# Side-chain swaps in a nanobody against phenylalanyl-tRNA synthetase subunit beta

The target was phenylalanyl-tRNA synthetase subunit beta from Microbacteriaceae.

Target sequence: MGTNRRYADRIDARMSERILQRTAETGRLDTLTDSELQLDKLPLTRAPVARPVRAWVRFGGIPVRVDAEACSWTSRAVAIRFRIDGHEHRCWVWAGAVEGPDDGL

Starting nanobody, numbered sequentially rather than by an antibody scheme: QVQLQESGGGLVQPGGSLRLSCAASGFPVSRYGSSWVRQAPGEGREWVSSIDGRDGTIWYADSVKGRFTIARDNVKNTLYLLMDSLKSDDTAVYYCAKSNGVGPPWLPSYWGQGTQVTVSS

Predicted complex (target, then binder):
Amino acid sequence: MGTNRRYADRIDARMSERILQRTAETGRLDTLTDSELQLDKLPLTRAPVARPVRAWVRFGGIPVRVDAEACSWTSRAVAIRFRIDGHEHRCWVWAGAVEGPDDGL
Amino acid sequence: QVQLQESGGGLVQPGGSLRLSCAASGFPVSRYGSSWVRQAPGEGREWVSSIDGRDGTIWYADSVKGRFTIARDNVKNTLYLLMDSLKSDDTAVYYCAKSNGVGPPWLPSYWGQGTQVTVSS
Repeated sequence: MGTNRRYADRIDARMSERILQRTAETGRLDTLTDSELQLDKLPLTRAPVARPVRAWVRFGGIPVRVDAEACSWTSRAVAIRFRIDGHEHRCWVWAGAVEGPDDGL
Repeated sequence: QVQLQESGGGLVQPGGSLRLSCAASGFPVSRYGSSWVRQAPGEGREWVSSIDGRDGTIWYADSVKGRFTIARDNVKNTLYLLMDSLKSDDTAVYYCAKSNGVGPPWLPSYWGQGTQVTVSS
């Protein structure tokens, strides 16, 4: 039963890329709501030069990790932008979903 | 408990210099990212500069690069912002902020109360 795993791994990688592209095309990119953001109460910091980050986002509830840029933030949430297949996406995510760039270990 | 207290603000003429201090207690500035952020009247907060807690990497906003210097003194547990060539656009309340230590160094978890910098003739 071991042979199915190597073939399945290659199929899974291709399907994950295809699923991401389909989700980005047909699934809605989740973003934090106004009530979650509380921008009327929490200080919003802007950075004109966007900061590179890694972030978890959700398309139609499906979590994916992306390389993104942070444009604005509060103590609780970060506004990010990223590209999938050349198309730019923007959303708000919780601060805990954001890490430094890939070598941020 | 974490506390941040800014000081050193004041009135200064254009082209002048000023040094802001942020005395930190309840955490070592050597282990956490720290930032300066400013807020001009009627505006949102604008990120100015950060220093990484671990390796000391420093970043500046383009609007202040070459004019401002962030520094820290790990013995005094104090963050500094040395401001040179001040312009009227630099008028703002300046806050220091501590990161939470697990995310990017510019993500704030605690804020000071701020110190006013006014640049006018």

All structures and outcomes were computed predictions, and none was measured in the laboratory.

## 1. Pro104Tyr

With Pro104Tyr engineered into CDR3, the binder was predicted to be a far looser partner than the starting design, which served as the first template. Pro104 had rested against Val98 and Glu99 in a target loop, whereas the tyrosine candidate could not be placed reliably. A large aromatic side chain may have been a poor substitute for the compact proline ring.

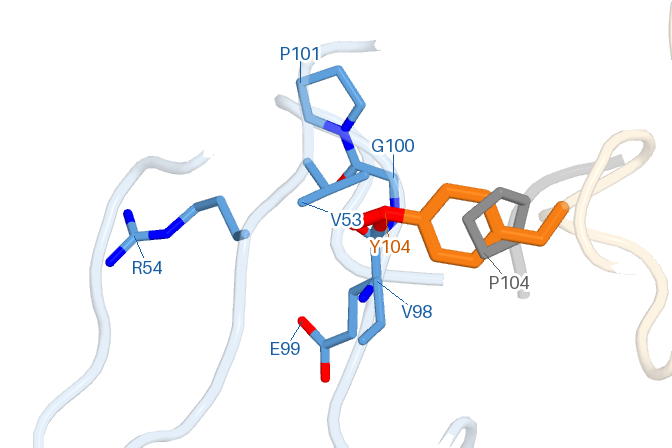
Pro104Tyr, with the old side chain in gray, the new one in orange and target residues, including Val98, Glu99 and Gly100, in blue. The close-ups each come from a single predicted structure, whose polar contacts are dashed; only those that persist from model to model count as bonds in the text.

## 2. Pro104Gly

With Pro104Gly in place, the modelled target was engaged far worse than by the template. No dependable binding arrangement emerged. Because glycine adds no bulk, crowding could not account for both swaps. More plausibly, proline supplied both a surface for target Val98 and Glu99 and a restraint on the CDR3 backbone.

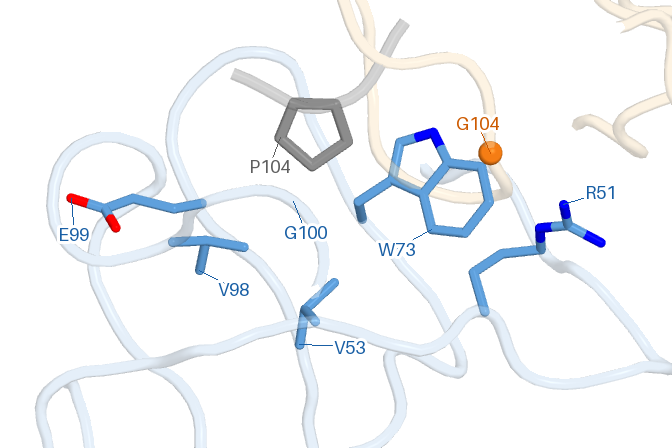
Pro104Gly laid onto the template's pose, near target Val98, Glu99 and Gly100.

## 3. Asp52Ser

The thing to know about Asp52Ser, in CDR2, was that it strengthened the predicted interaction. Neither residue made a steady contact with the target. Elsewhere, binder Glu46 came to lie against target Pro48, while binder Arg45 lost a backbone hydrogen bond to target Leu44. These shifts did not clearly explain the gain, although removing a negative charge may have eased the approach of the target's acidic tail. This candidate became the template.

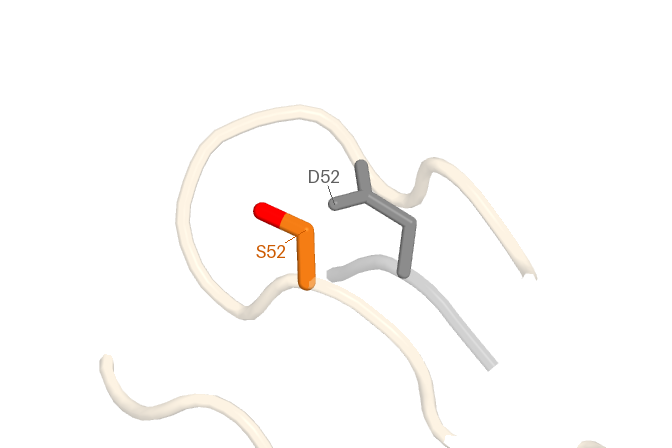
Asp52Ser, with no target residue close enough to be drawn.

## 4. Pro108Asp

With Pro108Asp in CDR3, the binder was predicted to hold the target far less firmly. Pro108 had sat against the target loop residues Thr74 and Ser75, but aspartate only grazed Trp73 and Ser75. Binder Arg45 regained its backbone hydrogen bond to target Leu44, while binder Val37 lost its packing against target Thr45. A carboxylate, which is costly to strip of water, probably could not reproduce the ring's close fit.

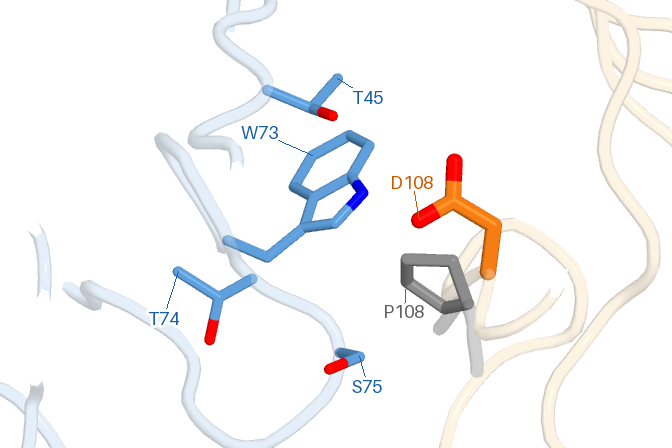
Pro108Asp beside target Thr45, Trp73, Thr74 and Ser75.

## 5. Pro108Lys

Engineering in Pro108Lys gave the target a much looser predicted partner. Where proline had met target Thr74 and Ser75, no contacts could be assigned to lysine, because the complex was too uncertain. Both charges had now fared badly, which suggested that shape or rigidity mattered more than the sign of the charge.

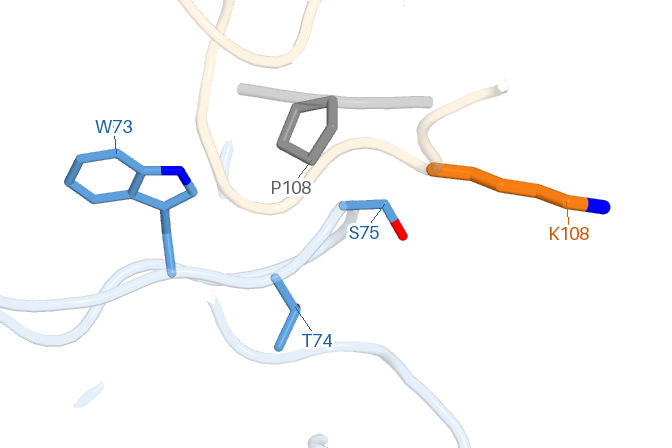
Pro108Lys laid onto the template's pose, beside target Trp73, Thr74 and Ser75.

## 6. Pro108Phe

With Pro108Phe in place, computed engagement of the target was far worse than with the template. Phenylalanine leaned on the target strand residues Thr45 and Trp73 instead of Thr74 and Ser75, and binder Val37 lost its own contact with target Thr45. The larger ring appeared to compete with the framework while leaving the target loop uncovered.

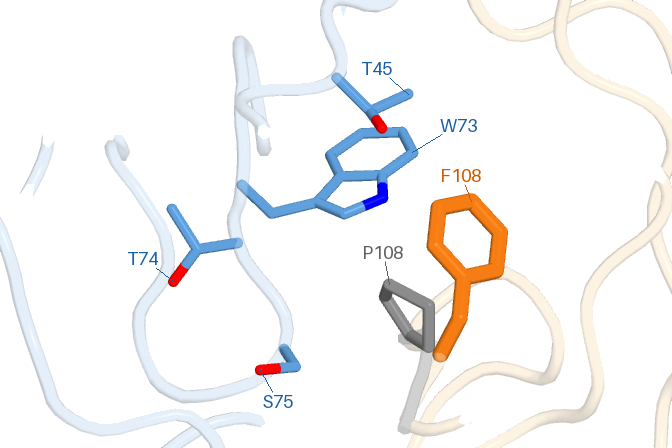
Pro108Phe with target Thr45, Trp73, Thr74 and Ser75.

## 7. Pro108Asn

The main point about Pro108Asn was that it greatly weakened the predicted interaction. Packing against target Thr74 and Ser75 dwindled to a glancing contact with Ser75. Even a neutral side chain of modest size did not replace proline, again pointing to the ring itself.

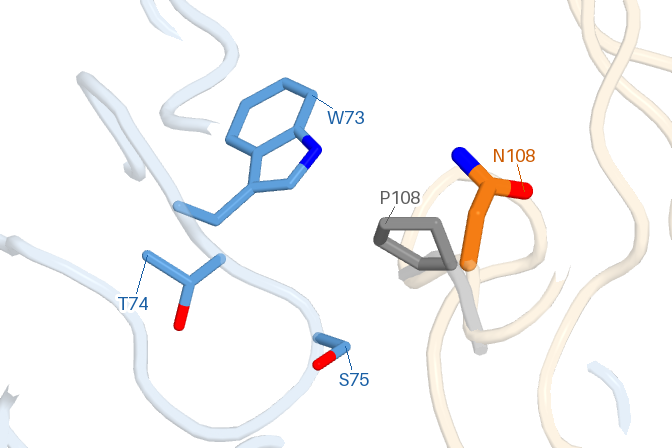
Pro108Asn near target Trp73, Thr74 and Ser75.

## 8. Leu107Gly

With Leu107Gly in CDR3, the modelled binder held the target far less firmly. Leucine had bridged target Trp73 and Val78, both in strands, and the helical Ala95, whereas the glycine candidate had no trustworthy placement. Removing the side chain probably uncovered this hydrophobic patch and may also have loosened the binder's loop.

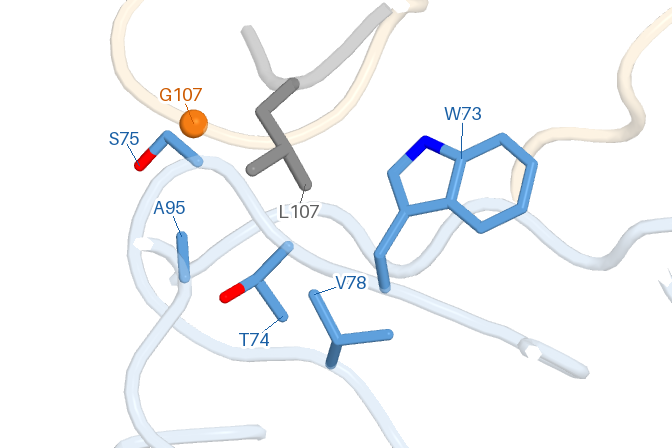
Leu107Gly with target residues including Trp73, Val78 and Ala95.

## 9. Pro104Trp

Once Pro104Trp was introduced, the target was expected to find the binder a far looser partner. The proline's contacts with target Val98 and Glu99 gave way to an unresolved binding mode. Together with tyrosine and glycine, tryptophan suggested that neither added surface nor added freedom compensated for losing a small, rigid residue.

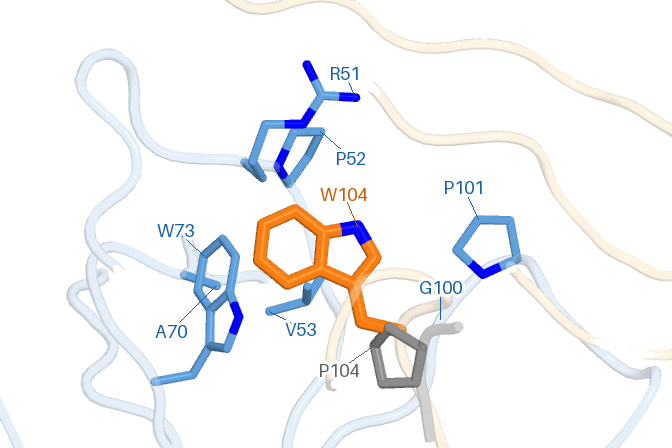
Pro104Trp with target residues including Arg51, Val53 and Trp73.

## 10. Ile58Thr

With Ile58Thr in CDR2, the target was predicted to be engaged better than by the template. Position 58 had no steady target contact before or after. Binder Arg54 gained packing against the target's terminal Leu105, while binder Trp59 drew back from target Arg51. The smaller, more polar threonine may have altered how CDR2 sat, but the contacts did not establish a cause. The template now carried both Asp52Ser and Ile58Thr.

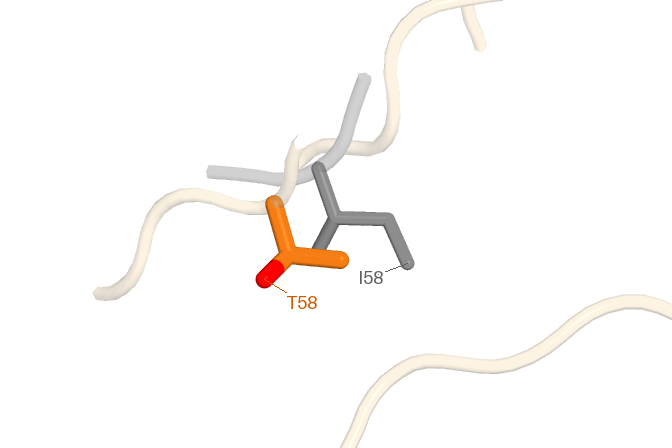
Ile58Thr, with no target residue near enough to appear.

## 11. Ser52Asn

The thing to know about Ser52Asn was that it left the predicted interaction essentially alone. In the current template, serine brushed target Asp102. Asparagine skimmed the tail from Asp102 to Leu105, and binder Gly103 gained a backbone hydrogen bond to target Gly104. These additions brought no evident benefit, so either neutral polar residue seemed acceptable. Serine was retained.

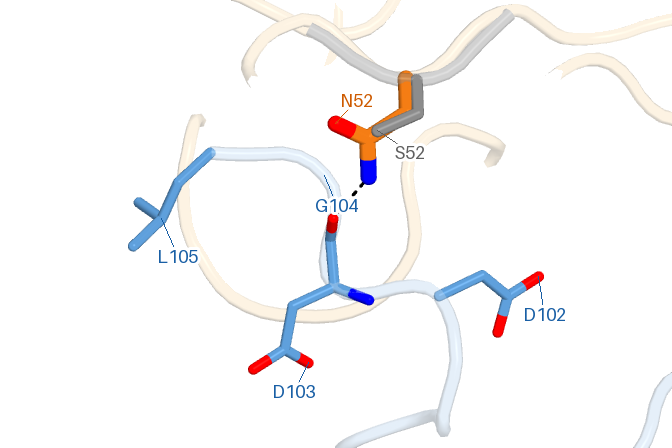
Ser52Asn beside target Asp102, Asp103, Gly104 and Leu105.

## 12. Gly103Leu

With Gly103Leu in CDR3, the binder was expected to hold the target much less firmly. Glycine had lain lightly against target Val98, Glu99, Gly100 and Asp103, but the leucine candidate could not be positioned with any certainty. A bulky hydrophobic group may have suited this acidic loop poorly, or disturbed a backbone turn that favored glycine.

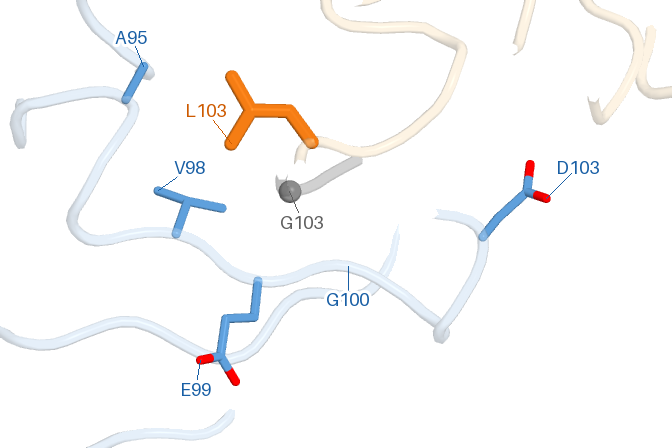
Gly103Leu near target Ala95, Val98, Glu99, Gly100 and Asp103.

## 13. Pro108Ile

Building Pro108Ile into the binder made it a far looser partner in the prediction. In this template proline nestled against target Trp73, Thr74 and Ser75, whereas isoleucine yielded no reliable complex. Aliphatic character was apparently insufficient without proline's shape and backbone constraint.

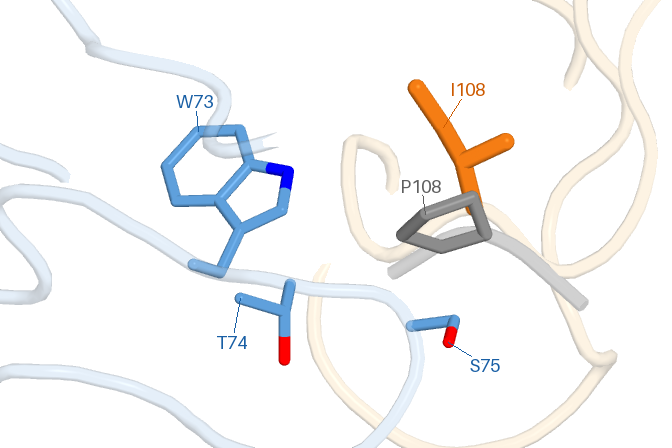
Pro108Ile beside target Trp73, Thr74 and Ser75.

## 14. Trp106Val

With Trp106Val in CDR3, the modelled target was engaged far worse than by the template. Tryptophan had spanned the target strand residues Arg51, Val53 and Trp73, and its backbone had formed a hydrogen bond with Trp73. The valine candidate's position on the target remained uncertain. Valine was probably too short to cover the surface reached by the broad indole ring.

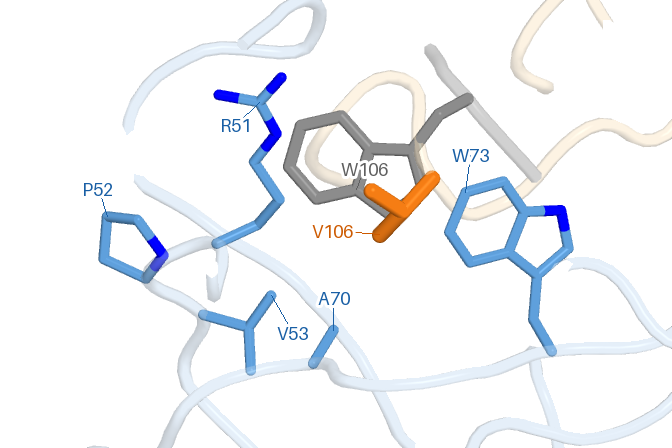
Trp106Val with target Arg51, Pro52, Val53, Ala70 and Trp73.

## 15. Trp59Phe

The main point about Trp59Phe, in CDR2, was that it left the computed interaction about the same. Tryptophan had made only marginal contact with target Arg51, and phenylalanine was similarly tenuous against Arg51 and Asp102. This peripheral position seemed to tolerate a smaller aromatic ring. The template kept tryptophan.

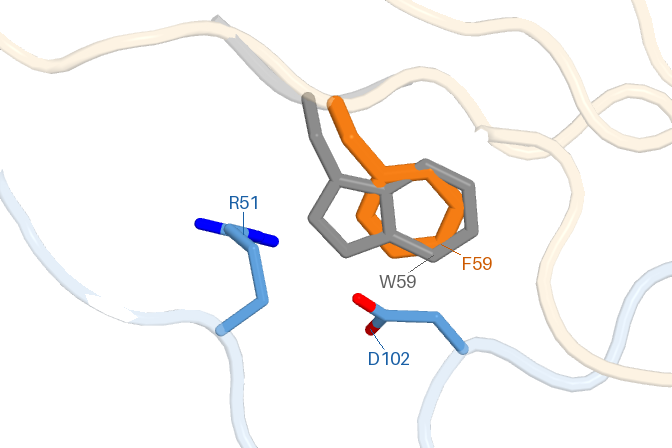
Trp59Phe near target Arg51 and Asp102.

## 16. Pro108Phe with Thr58 present

With Pro108Phe added to the current template, the binder was predicted to hold the target far less firmly. Phenylalanine again kept target Trp73 but traded Thr74 and Ser75 for Thr45, which lost its contact with binder Val37. New packing between binder Trp111 and target Pro43 did not compensate. The preference for proline therefore held in both backgrounds.

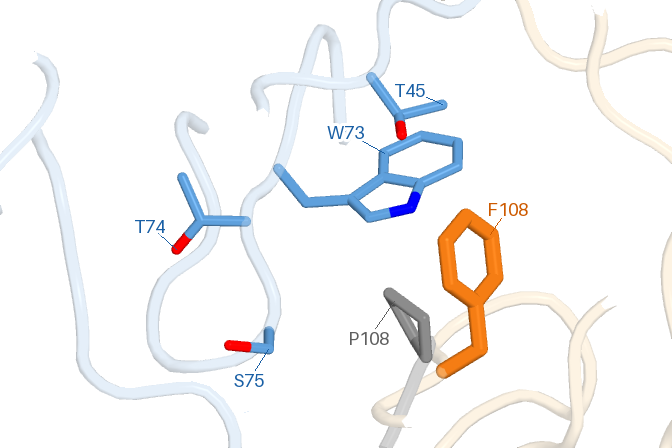
Pro108Phe beside target Thr45, Trp73, Thr74 and Ser75.

## 17. Gly103Asn

With Gly103Asn engineered in, the target was expected to find the binder a looser partner. Faint contacts with target Val98 and Asp103 persisted, while those with Glu99 and Gly100 gave way to one with Gly104. The loss was plain, though smaller than with leucine, and such light contacts did not readily explain it. Both results were consistent with a need for glycine's small size or backbone freedom.

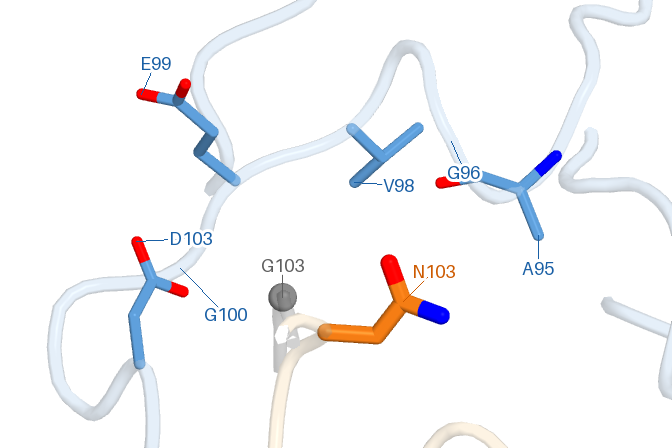
Gly103Asn with target residues including Val98, Glu99, Gly100 and Asp103.

## The resulting design and the target's preferences

The best design was candidate 10, which carried Asp52Ser and Ile58Thr. It was predicted to bind far better than the starting nanobody, although its interface was modelled with only moderate confidence.

Final sequence: QVQLQESGGGLVQPGGSLRLSCAASGFPVSRYGSSWVRQAPGEGREWVSSISGRDGTTWYADSVKGRFTIARDNVKNTLYLLMDSLKSDDTAVYYCAKSNGVGPPWLPSYWGQGTQVTVSS

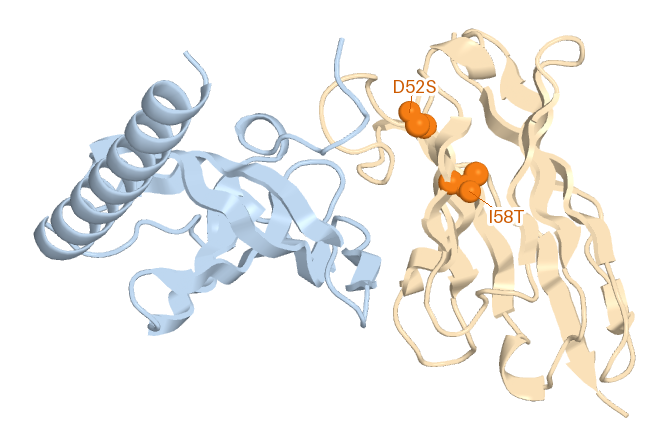
The whole final complex, with the target in pale blue, the binder in pale orange and the side chains from Asp52Ser and Ile58Thr as orange spheres.

The predictions favored an interface carried largely by CDR3 and the framework. In the framework, Val37 met target Thr45, Arg45 met target Pro43, Trp47 met target Arg51 and Trp73, and Asp62 met target Val49. Binder Arg45 and Trp47 also formed backbone hydrogen bonds with target Arg46. None of these positions was varied, nor was CDR2 Arg54, which reached target Leu105.

Elsewhere in CDR2, the predictions favored a neutral polar residue over aspartate at 52 and threonine over isoleucine at 58, while accepting tryptophan or phenylalanine at 59.

In CDR3, they favored a minimal Gly103 and a rigid Pro104 beside the target's Val98 to Gly100 loop. Around target Trp73, they favored a broad aromatic Trp106, a hydrophobic Leu107 and a compact Pro108, the last also covering target Thr74 and Ser75. The swaps to avoid were those that added a side chain at binder position 103, shrank Trp106 or Leu107, or replaced Pro104 or Pro108.